Substitutions in a minibinder against a YcnI-like protein

The target is a YcnI-like domain-containing protein from Betaproteobacteria. The site, largely strands and loops, mixes nonpolar and charged side chains and includes a helix near the N terminus.

Target sequence: MNRFAMQLVAACAMSMGATAAFSHVTLQDQAAAAGAGYRGVLRVGHGCAGAPTTSITVTIPAGFNGAQPLVKAGWTVSTKVGKLDQPYEMHGTKYTEGVQEITWTAKGAENALPDAFADEFMFRGTTPKKPGTLWFKVVQGCDKGTNAWVEIPAAGQDAHSLKSPAARLDVLDVQAAGAHAH

Starting binder, a helical protein of 91 residues: SSLEEKKEILRSYARVFIKLSGELAELGRKAGEGSEEEAERRFRRSVKRLFRALLKSLKKIPADLGLSRKQLEELFYEVMVEAFREYLEEQ

Modelled complex:
Amino acid sequence: MNRFAMQLVAACAMSMGATAAFSHVTLQDQAAAAGAGYRGVLRVGHGCAGAPTTSITVTIPAGFNGAQPLVKAGWTVSTKVGKLDQPYEMHGTKYTEGVQEITWTAKGAENALPDAFADEFMFRGTTPKKPGTLWFKVVQGCDKGTNAWVEIPAAGQDAHSLKSPAARLDVLDVQAAGAHAH
Amino acid sequence: SSLEEKKEILRSYARVFIKLSGELAELGRKAGEGSEEEAERRFRRSVKRLFRALLKSLKKIPADLGLSRKQLEELFYEVMVEAFREYLEEQ
């Protein structure tokens, strides 16, 4: 490793901004290339008014295809499969149905996510070929109460003014922008 | 804050864009070549090239991040530094 690269590592380590803990359920990576595989990591940083989290349900937006949950020790995972508004084709196979919802449910109270701890709930799928913003609505169930992260901004509204926004994923047209033009 | 949330979204954009560009591997291959000044110059050229490409990509998204071009460039540079550091640590 040359000295320039070592200097970059040292400078980066000294350059820390304070980041507030997220009050919302968010995706770890809030951007993805269009038409590409994407691994969704829903970050949960607190419960519901102090109560532990017992379930996470994500609604898969239209255009995010082939959604598949990852399993999680201590939690059961289930899916709701239904008819797609926009059928898709993948590897030569046409699909008219797909996963529309994924739910992780704690196997008893001892597996619930305490309010003081953070955890991640993971899925994968394929982003649409059309650039744009996808909103993943998340209902967080607790042993007392519920947080519904389901708000989508109206045209012209700043999403960051919403009290309970859905989790955002921006789909980028990386190839058309010339990212590989070197 | 709302500004910090917008910056985090932009950092996500930059990370995806940089990773898919293949530029980190190229910079890594040349990391030991020439002087420190030459290595820094190569790095800054790559930053500028990729940032221009990112700006072009952003025009295709209806999201308004509310950041100036200068703020975007500074954030992109920070992300590029972090991404290169992580790349080198994985080698």

All structures and binding outcomes here are computed, not measured. Each trial modifies the reference, the best design so far, and is compared with it.

1. Y13A+A31V replaces binder Tyr13, which packs against target Ala31, Asp170 and Leu172 and hydrogen-bonds to Asp170, and binder Ala31, whose backbone hydrogen-bonds to target Asn2. The pair greatly reduces predicted affinity. No reliable pose emerges; lost bulk at position 13 is one plausible cause.

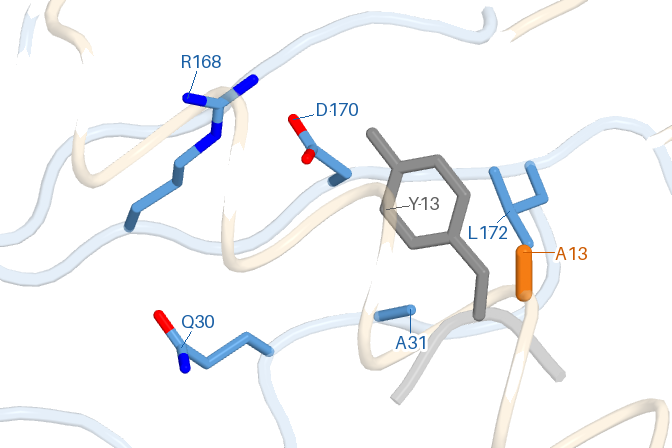
Y13A near target Ala31, Asp170 and Leu172, with the old side chain gray, the new one orange and target residues blue. Here and below, any dashes link polar atoms that lie close in one sampled model; the text follows the consensus of the predictions, so the two can differ.

2. K6L+S12R changes Lys6, which rests on target His160, and Ser12, which touches target Gln30 and Ala31 and hydrogen-bonds to the Gln30 backbone. Our model suggests that this severely hinders recognition. The binder cannot be placed confidently, perhaps because arginine is too large to sit where serine does.

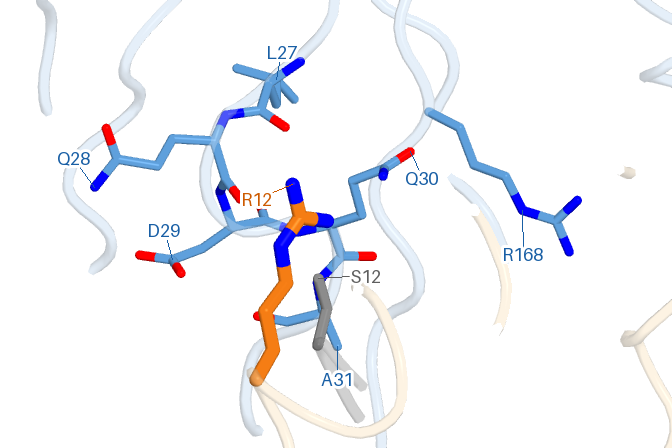
S12R near target Asp29, Gln30 and Ala31.

3. K6E+S57D makes acids of Lys6, against target His160, and Ser57, which grazes target Leu172, Asp173 and Ala177. It appears detrimental to predicted binding. The pose is uncertain, but either carboxylate might be repelled by the target's aspartates.

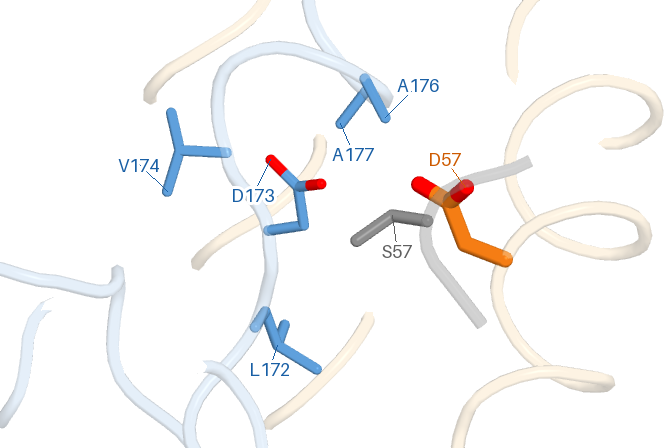
S57D near target Leu172, Asp173 and Ala177.

4. I9D replaces an isoleucine lying against target Arg168. The substitution reduces predicted affinity, leaving no dependable pose. Although aspartate can pair with arginine, nonpolar packing along the arginine side chain may be worth more.

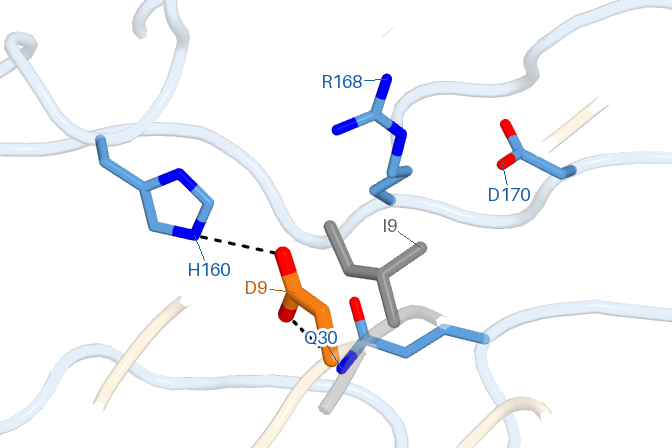
I9D near target Arg168 and Asp170.

5. F17W+R49G alters Phe17, which contacts target Val174, Ala177 and Ala179, and Arg49, which brushes target His182. Our model suggests that recognition is essentially unaffected. In a shifted pose, Trp17 retains Ala177 and Gly49 has no lasting partner. New contacts elsewhere may offset the losses, and the reference stands.

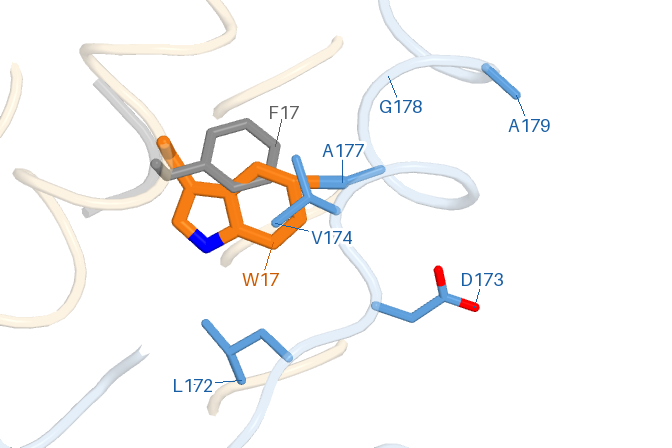
F17W near target Val174, Ala177 and Ala179.

6. I9K puts lysine in place of the isoleucine on target Arg168. It appears detrimental to predicted binding, with no trustworthy pose. Repulsion from arginine may contribute, but since both charges fare poorly, lost hydrophobic packing is the simpler inference.

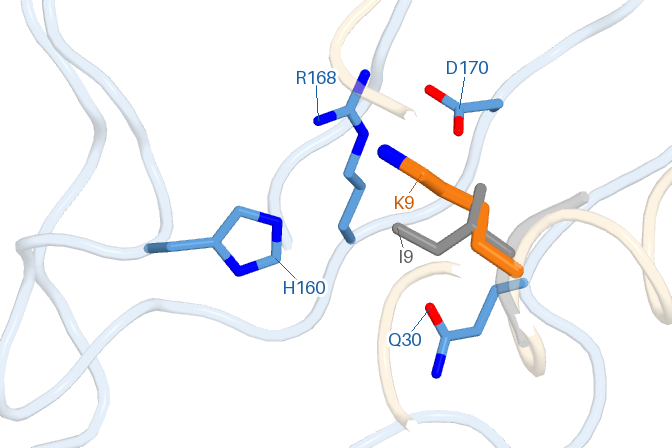
I9K near target His160 and Arg168.

7. Y13I removes the ring that contacts target Ala31, Asp170 and Leu172, along with its hydrogen bond to Asp170. The substitution enhances predicted affinity, and this variant becomes the reference. Ile13 keeps Ala31 and Leu172 as the pose shifts, and binder Leu50 reaches target Val174. A branched aliphatic group probably fits this patch better than tyrosine.

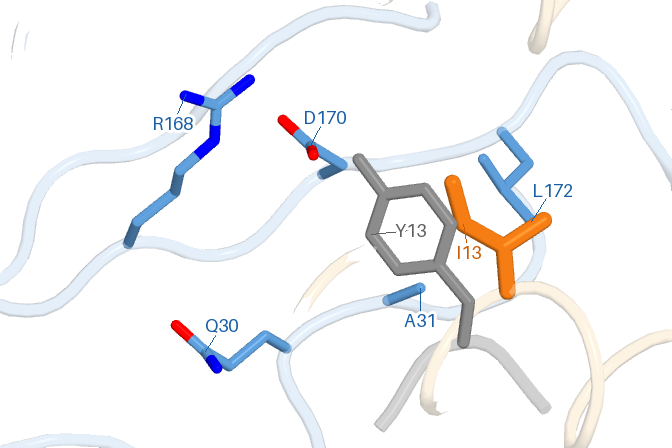
Y13I near target Ala31, Asp170 and Leu172.

8. S2I+L20A changes Ser2, marginally touching target His160, and Leu20, against target Val174 and Ala176. Our model suggests that this greatly enhances recognition, and both substitutions are carried forward. Ile2 packs against His160 and Ala20 keeps Val174, while binder Val16 gains target Ala33 and binder Phe17 gains target Val174 and Ala176. Added nonpolar surface at position 2, a closer fit at position 20, or both could be responsible.

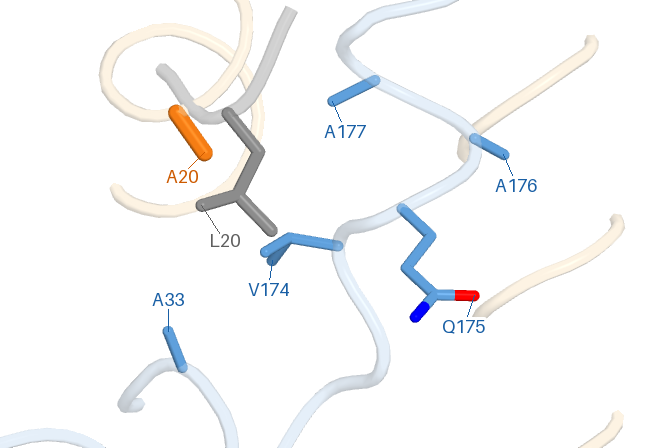
L20A near target Ala33, Val174 and Ala176.

9. L50E+K60Y replaces Leu50, on target Ala177, and Lys60, which touches target Pro131 and forms a salt bridge with Asp173. It appears detrimental to predicted binding. Glu50 disengages, while Tyr60 hydrogen-bonds to target Thr133 and Asp170 in a shifted pose. These bonds apparently do not repay the lost salt bridge and nonpolar contacts.

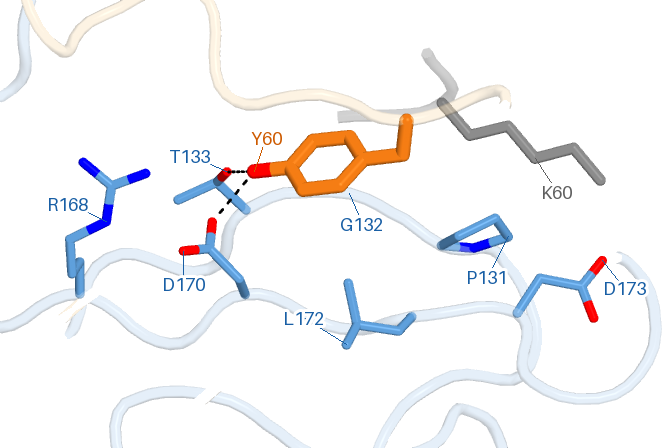
K60Y near target Thr133, Asp170 and Asp173.

10. K6R+S12H changes Lys6, now salt-bridged to target Asp158 and touching His160, and Ser12, against target Gln30. The pair sharply reduces predicted affinity, and the pose is unresolved. Arginine preserves the charge, so histidine's bulk is the likelier cause, though this trial cannot separate them.

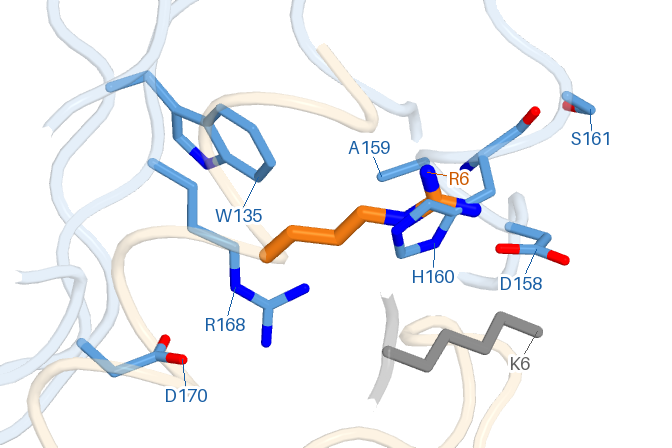
K6R near target Asp158 and His160.

11. E89L replaces a glutamate that only grazes target Val9. Our model suggests that it hinders recognition. Leu89 finds no steady partner, and as the pose shifts, binder Ala39 loses target Phe4. Local contacts do not explain the decline.

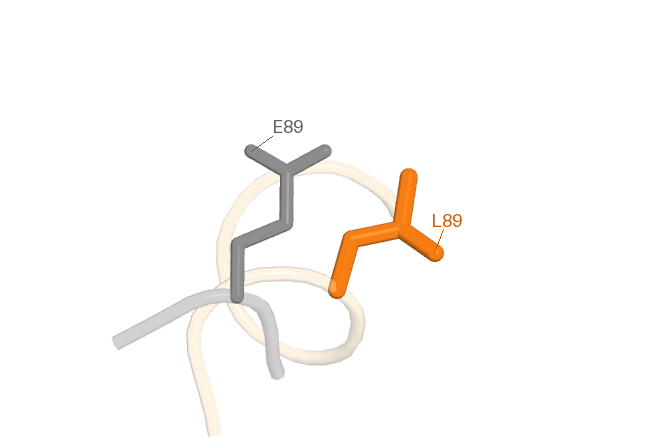
E89L, with no target residue close enough to draw.

12. F17Y+R85N alters Phe17, on target Val174, Ala176 and Ala177, and Arg85, on target Val9 and Cys12. It appears detrimental to predicted binding. Tyr17 contacts target Leu172 and Ala177 and hydrogen-bonds to the Asp173 backbone, a bond that binder Ser57 loses. Asn85 merely brushes target Met6 and Ala10, and may be too short to pack well.

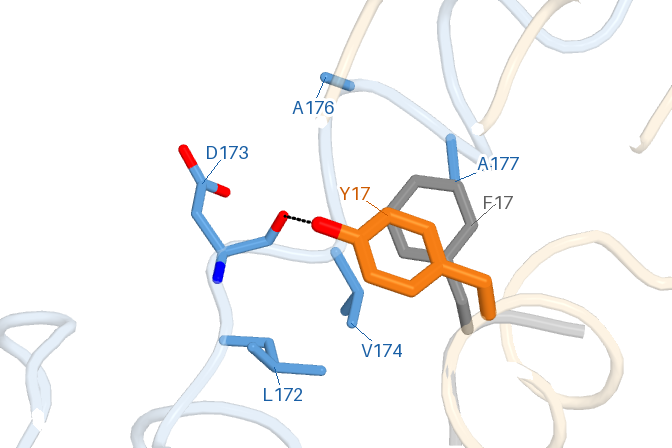
F17Y near target Leu172, Asp173 and Ala177.

13. S12H alone replaces the serine against target Gln30. The substitution greatly reduces predicted affinity. His12 still touches Gln30, but the binder shifts and loses contacts with target Asn2, Phe4 and Ala176. Histidine thus suffices for a large loss, probably because its ring displaces the binder.

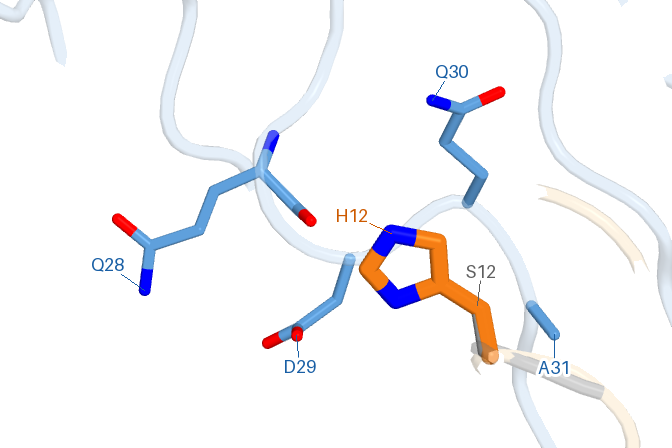
S12H near target Gln30 and Ala31.

14. A31Q+E89V changes binder Ala31, whose backbone hydrogen-bonds to target Asn2, and Glu89, at the edge of target Val9. Our model suggests that this hinders recognition. Gln31 only skims target Asn2 and Ala5, and Val89 makes no stable contact. The lost bond may matter, as may binder Phe17 leaving target Val174 and Ala176.

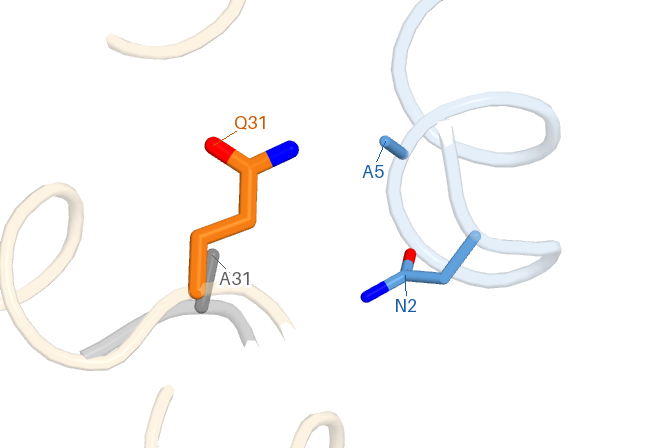
A31Q near target Asn2 and Ala5.

15. G34L+E89A replaces Gly34, a loop residue without steady target contact, and Glu89, lightly touching target Val9. It appears beneficial to predicted binding, and both substitutions join the reference. Leu34 remains off the interface and Ala89 grazes target Ala11, while binder Ser12, Phe17 and Glu36 gain target Ala31, Leu172 and Asn2, respectively. The benefit is probably indirect, through the altered pose, and cannot be assigned to either substitution.

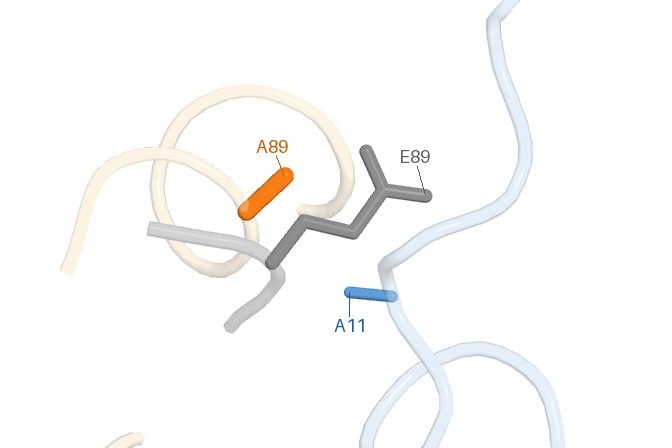
E89A near target Ala11.

16. S12I+L58W enlarges Ser12, which touches target Gln30 and Ala31 and hydrogen-bonds to the Gln30 backbone, and Leu58, on target Gly132, Asp170 and Leu172. The pair greatly reduces predicted affinity, and no credible pose results. Isoleucine cannot make serine's side-chain hydrogen bond, and either replacement could crowd the interface.

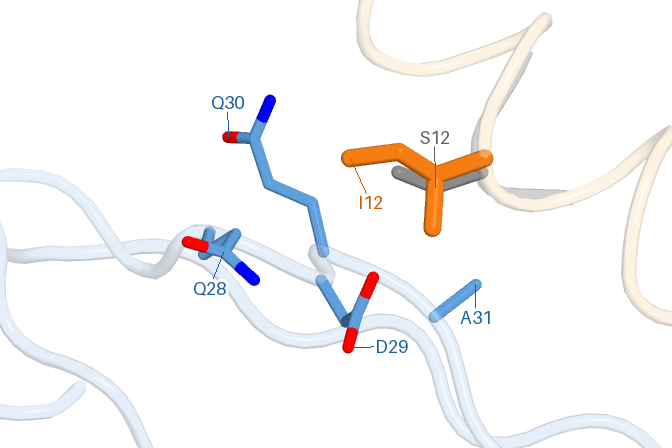
S12I near target Gln30 and Ala31.

17. F17Y+A25E changes Phe17, now on target Leu172, and Ala25, which has no regular target partner. Our model suggests that recognition is about the same, so the reference stands. Tyr17 keeps Leu172 and adds target Ala177, while binder Ile13 loses target Asp170. Tyrosine seems tolerated, which tentatively implicates R85N in trial 12.

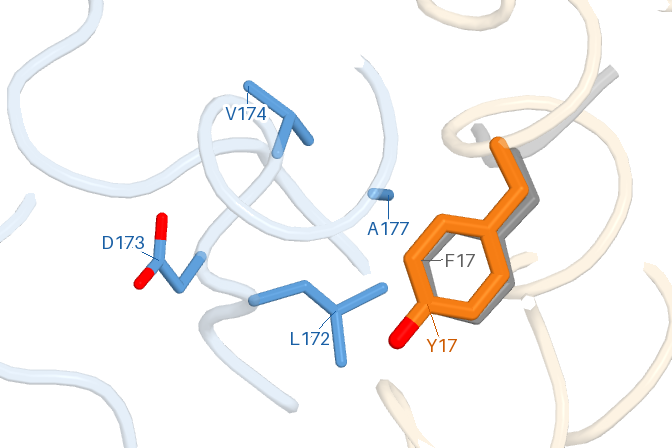
F17Y near target Leu172 and Ala177.

18. I2Q+L65R replaces Ile2, against target His160, and Leu65, which skims target Asp158, His160 and Arg168. It appears strongly detrimental to predicted binding. Gln2 keeps His160 and hydrogen-bonds to its backbone, and Arg65 meets target Gly156 and Asp158, but binder Asp64 loses its backbone hydrogen bond to target Ala159. The new contacts may be poor compensation for that bond and two hydrophobic side chains.

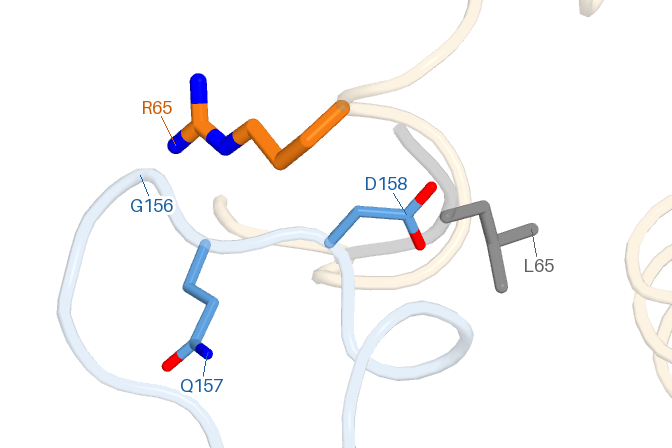
L65R near target Gly156, Gln157 and Asp158.

The best design is that of trial 15. It carries S2I+Y13I+L20A+G34L+E89A and is predicted to bind far better than the start, with a confidently modelled interface.

Final sequence: SILEEKKEILRSIARVFIKASGELAELGRKAGELSEEEAERRFRRSVKRLFRALLKSLKKIPADLGLSRKQLEELFYEVMVEAFREYLAEQ

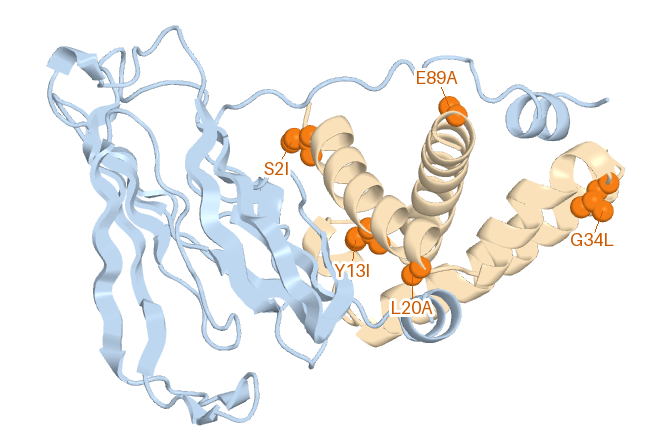
The final complex, with the target pale blue, the binder pale orange and side chains that differ from the start as orange spheres.

The predictions favor a largely nonpolar face on the binder's first helix: Ile2 on target His160, Ile9 on target Arg168, and Ile13 and Val16 over target Ala31 and Leu172. Position 12 is best left as serine, small and able to bond to the target's Gln30 backbone. Position 17 seems to accept different aromatic rings. Alanine is favored at positions 20 and 89, although each was tested only alongside another substitution.

In the modelled complex, binder Ser57 and Leu58 also cover target Leu172, binder Asp64 pairs with target Arg168, and binder Phe43, Phe84 and Leu88 hold the target's helix at Phe4 and Leu8. The predictions disfavor bulk at position 12, charge at position 9 and leucine at position 89. On the weaker evidence of paired substitutions, they also disfavor alanine at position 13, replacing Lys6, and trading hydrophobic packing for extra hydrogen bonds.